# Shaping a minibinder for an S4 domain protein

The target is an RNA-binding S4 domain-containing protein from Pseudomonadota.

Target sequence: MNDDAETRIDKWLWAARFFKTRGLAKTAIDGGHVHINGTRAKPARCVHPGDTLDLTIGERKITLVVAGLSNTRGPAPVAQQLYAETPESLARAEAARAERRLGQPVRTGGRPTKRDRRAIHRFNEGADR

Starting binder, 63 residues: SAAEQRQVIMIFIRWFKGYIEKGDIKFARHYYRLLRNRARYFAKRYGDEEIAEELKEVERLLQ

The site runs from the target's His48–Pro49 loop, past Val65, Ala67 and Gln81, along the strand holding Ala84, to a helix bearing Pro87 and Leu90. Two binder helices face it. All structures and outcomes here are computed, not measured. Each mutant is made from and compared with the baseline, the best design so far.

## The hydrophobic face

What does Tyr19 to Ile do? It is predicted to be very harmful. Tyr19, on the binder's first helix, rests on target Pro87, and with Ile the model cannot place the binder reliably. Aromatic rings stack well on proline, which a branched chain may fail to imitate.

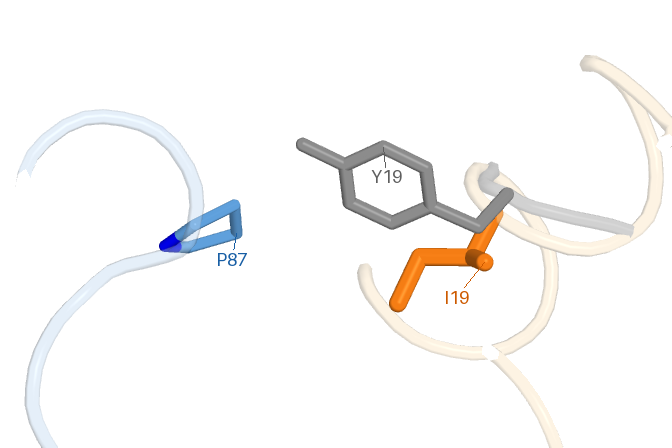
Tyr19 to Ile, overlaid on the baseline pose near Pro87, with the old side chain gray, the new one orange and target residues blue. These views use one predicted model apiece and draw its polar contacts as dashes; a bond that most other predictions lack is treated as absent in the text.

How does Val8 to Ala fare? It comes out far behind in the prediction. Val8, also on the first helix, packs against target Pro49 and Ala67. The mutant has no dependable pose, perhaps because a lone methyl cannot fill that space.

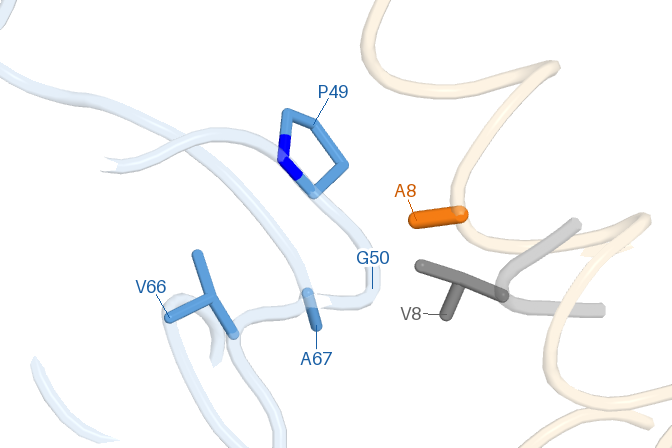
Val8 to Ala near target Pro49 and Ala67.

And Tyr19 to Leu? This is computed to be strongly unfavorable, with the binder's placement uncertain. Leu is hydrophobic and more flexible than Ile, but it too offers target Pro87 no flat face.

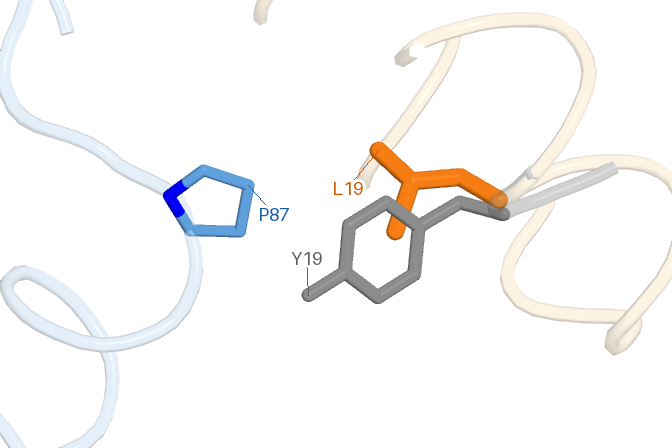
Tyr19 to Leu, overlaid on the baseline pose beside target Pro87.

What follows from Phe12 to Tyr? The replacement is predicted to be very harmful. Phe12, midway along the first helix, lies against target Ala84, and no clear binding mode survives. The added hydroxyl may be crowded or buried without a partner.

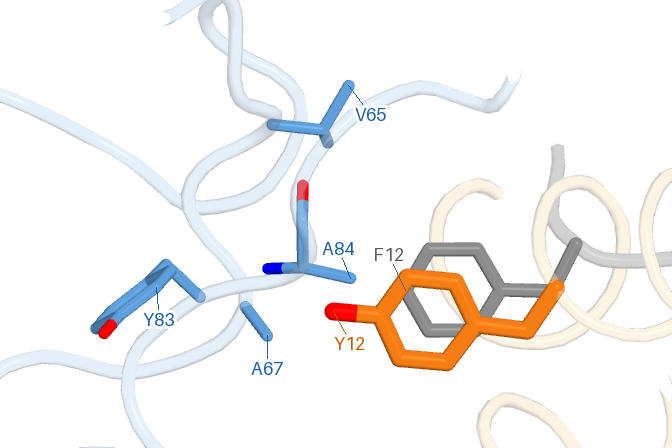
Phe12 to Tyr near target Val65, Ala67 and Ala84.

Where does Phe27 to Lys land? Far behind in the prediction, without a trustworthy pose. Phe27, early in the second helix, covers target Leu90, and a charged, flexible chain is probably a poor cover for that greasy surface.

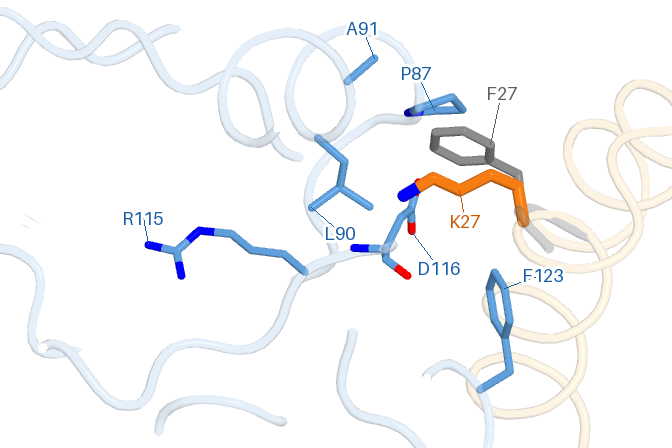
Phe27 to Lys, overlaid on the baseline pose near target Pro87 and Leu90.

What about Trp15 to Gln with Phe27 to Gln? The pair is computed to be highly unfavorable and leaves the docking unresolved. Trp15, on the first helix, spans target Val65, Thr86 and Pro87, while Phe27 meets Leu90. Two large rings give way to polar amides, so neither can be blamed alone.

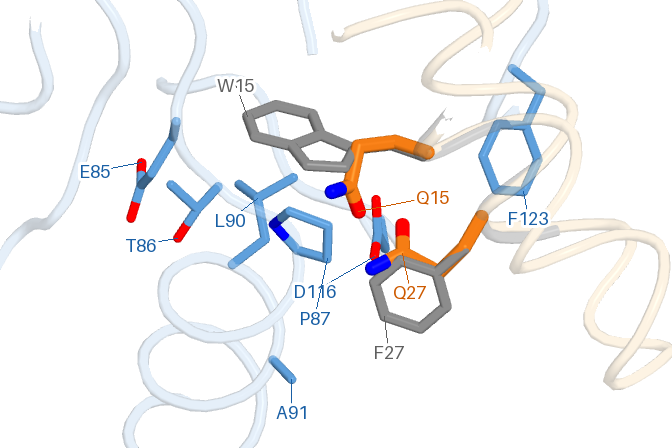
Trp15 to Gln and Phe27 to Gln, overlaid on the baseline pose near target Thr86, Pro87 and Leu90.

## Around Ala67 and Ala84

What is the effect of Arg38 to Glu? It is predicted to be severely harmful. From the second helix, Arg38 hydrogen-bonds to the backbone of target Ala67 and Gln81. Glu cannot donate to backbone carbonyls and may repel them, which could explain why no convincing pose forms.

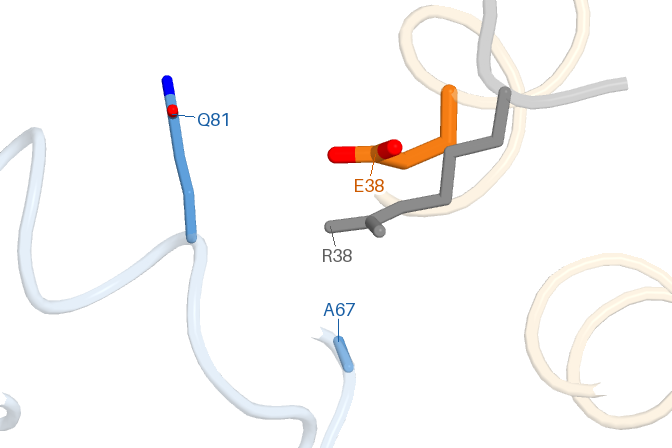
Arg38 to Glu near target Ala67 and Gln81.

How does Arg38 to Gln compare? It comes out behind in the prediction, though less drastically. Gln keeps the bond to target Ala67 but loses Gln81, suggesting that a shorter donor does only part of the job. The binder shifts: its Phe12 gains target Ala67, its Leu34 gains Ala84, and its Glu4 leaves Pro49.

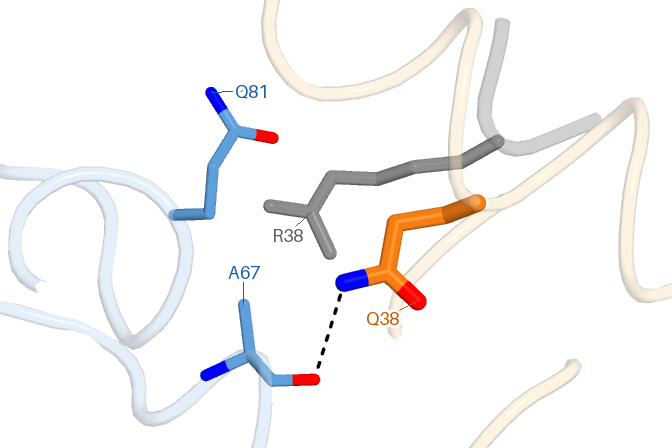
Arg38 to Gln near target Ala67 and Gln81.

What happens with Phe12 to Trp? It is computed to be strongly unfavorable, and no reliable complex emerges. Both Tyr and Trp enlarge the ring that sits on target Ala84, so room there appears limited.

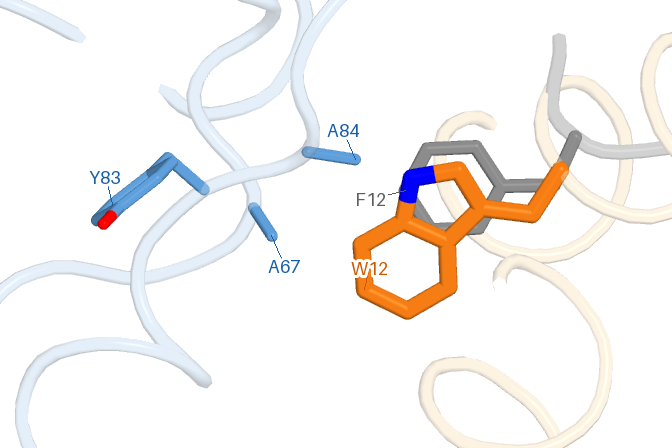
Phe12 to Trp near target Ala67, Tyr83 and Ala84.

## The edge by Pro49

What does Glu4 to Val change? It is predicted to be harmless, with no real gain, and is not kept. Glu4, near the binder's start, touches target His48 and Pro49, whereas Val touches only Pro49. The pose moves, adding packing on target Ala67 and Ala84 while losing a Leu90 contact and hydrogen bonds to Thr86 and Ala67. These may roughly cancel.

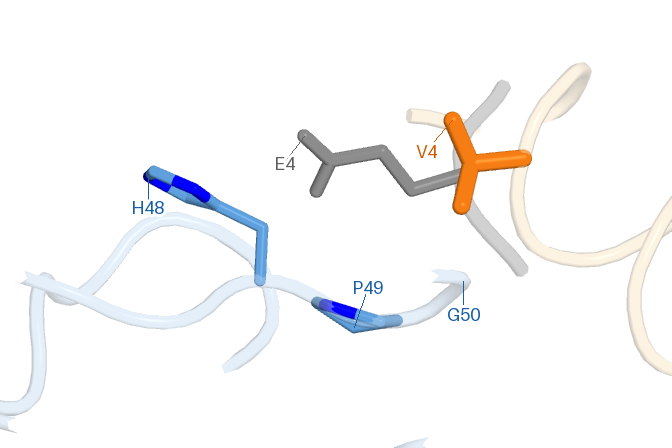
Glu4 to Val near target His48 and Pro49.

How do Gln5 to Arg and Gln7 to Arg do together? They come out ahead in the prediction and form the new baseline. On the first helix, Gln5 has no lasting target contact and Gln7 only grazes Pro49; neither Arg makes a stable contact in this mutant. The binder resettles, its Phe12 gaining target Ala67, its His30 leaving Leu90 and its Tyr31 losing a bond to Thr86. The contacts do not explain the gain or say which replacement matters.

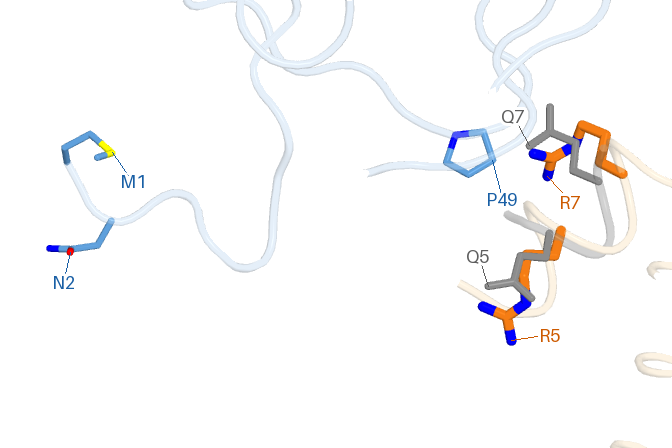
Gln5 to Arg and Gln7 to Arg near target Met1, Asn2 and Pro49.

## Pro87 and the stretch from Gln80 to Ala84

What comes of Tyr19 to Phe? It is predicted to be helpful and joins the baseline. Both rings pack on target Pro87, so the hydroxyl seems dispensable. The contacts are unchanged, though shedding a polar group may suit this nonpolar spot.

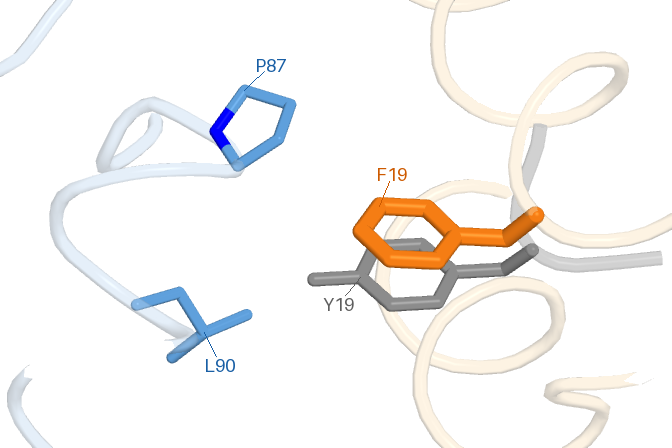
Tyr19 to Phe near target Pro87 and Leu90.

How does Leu34 to Lys turn out? It is computed to be favorable and is carried forward. Leu34, on the second helix, packs on target Ala84. Lys preserves that contact, presumably through its hydrocarbon stem, and adds hydrogen bonds to the backbone of Gln80 and Tyr83. Binder Phe12, Tyr31 and Arg38 also gain packing on target Val65, Ala84 and Ala67, respectively.

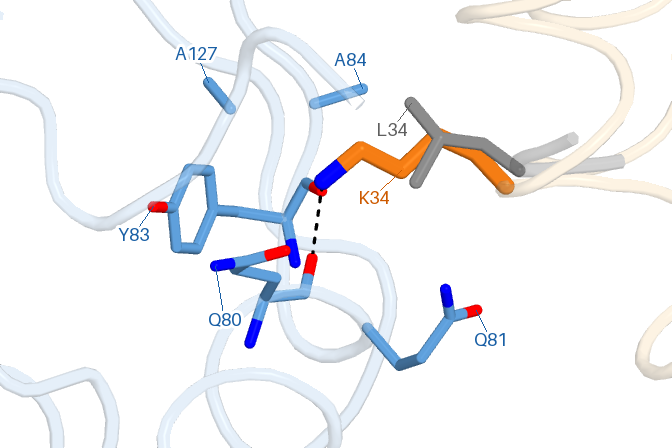
Leu34 to Lys near target Gln80, Tyr83 and Ala84.

What about Phe19 to Val? The mutant falls far behind in the prediction, with no credible pose. Val removes the ring from target Pro87 and fails as Ile and Leu do, pointing to a need for an aromatic face.

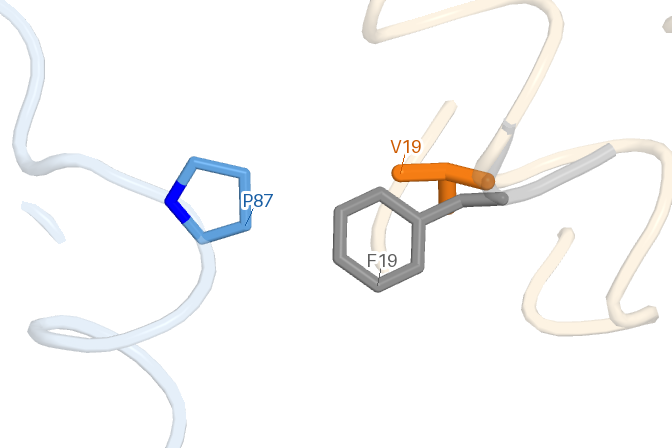
Phe19 to Val, overlaid on the baseline pose beside target Pro87.

What does Lys34 to Ala do? It is predicted to be harmful. Ala, probably too short, loses both the bonds to target Gln80 and Tyr83 and the packing on Ala84. Binder Tyr31 loses Ala84 as well.

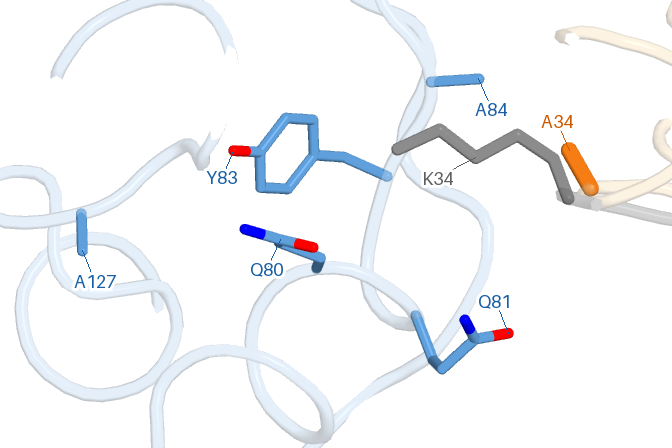
Lys34 to Ala near target Gln80, Tyr83 and Ala84.

## Across both helices

What results from Arg5 to Tyr with Lys34 to His? The pair is computed to be about neutral, so the baseline stays. Arg5, which by now touches target Asp3 and Pro49, gives way to a ring on Met1 and Pro49. His34 keeps Ala84 but lacks the backbone bonds. As the pose shifts, binder Phe27 gains target Ala91, while Tyr31 and Arg38 lose some packing. One replacement may offset the other, but they are not tested separately.

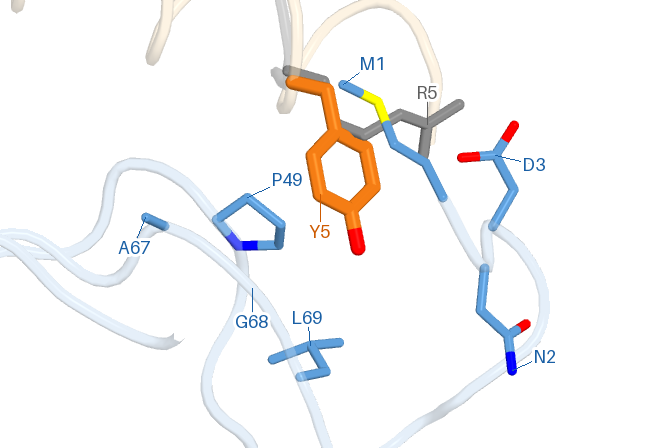
Arg5 to Tyr near target Met1, Asp3 and Pro49.

And Arg7 to Tyr with Arg38 to Gln? This mutant comes out behind in the prediction. Tyr7 packs on target Gly50, which Arg7 only brushes. Gln38 hardly reaches Ala67 or Gln81, giving up the arginine's packing and hydrogen bond. Position 38 is the likelier cause, since Gln there is also unfavorable alone.

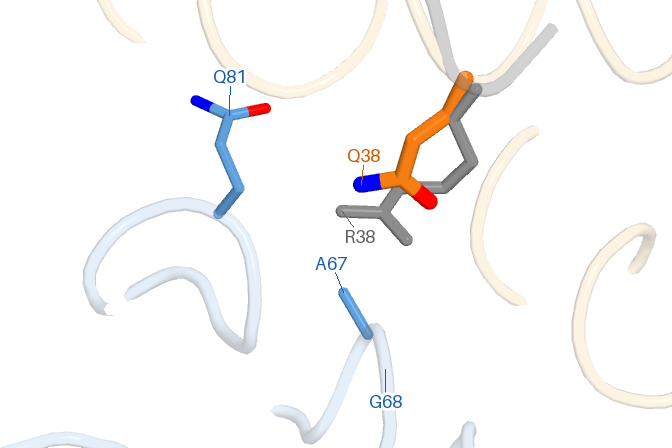
Arg38 to Gln near target Ala67, Gly68 and Gln81.

How do Val8 to Met and His30 to Leu fare? Together they are predicted to be very harmful. Met8 still packs on target Pro49 and Ala67, and Leu30, on the second helix, skims Leu90 just as His does. These contacts leave the drop unexplained, and neither replacement is isolated.

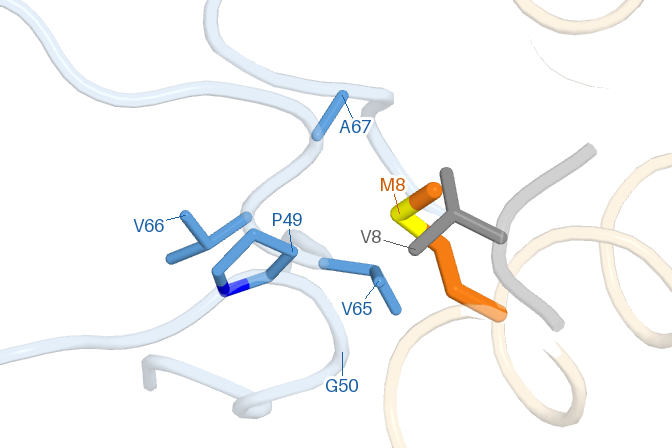
Val8 to Met near target Pro49, Val65 and Ala67.

## What the target wants

The best design carries Gln5 to Arg, Gln7 to Arg, Tyr19 to Phe and Leu34 to Lys. It comes out far ahead of the start in the prediction, with a confidently modelled interface.

Final binder: SAAERRRVIMIFIRWFKGFIEKGDIKFARHYYRKLRNRARYFAKRYGDEEIAEELKEVERLLQ

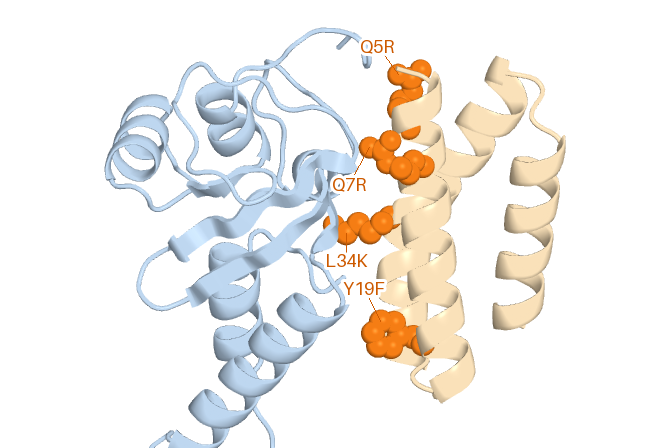
The final complex, with the target pale blue, the binder pale orange and side chains that differ from the start as orange spheres.

The predictions favor a closely fitted hydrophobic face on the first helix: Val8 on target Pro49 and Ala67, Phe12 on Val65, Ala67 and Ala84, and an aromatic ring at 19, preferably Phe, on Pro87. Binder Trp15 and Tyr31 also pack around target Pro87, though neither is tested alone. Phe27 is worth keeping, even as its modelled partner moves from target Leu90 to Glu94.

On the second helix, they favor long hydrogen-bond donors that reach the target's backbone: Lys34 for Gln80 and Tyr83, and Arg38 for Gln81. The edge is more forgiving, accepting Val at binder position 4 and favoring arginines at 5 and 7 as a pair.

They disfavor Ala at 8 or 34, larger rings at 12, aliphatic chains at 19, Lys at 27, Glu or Gln at 38, and the combinations of Gln15 with Gln27 and Met8 with Leu30.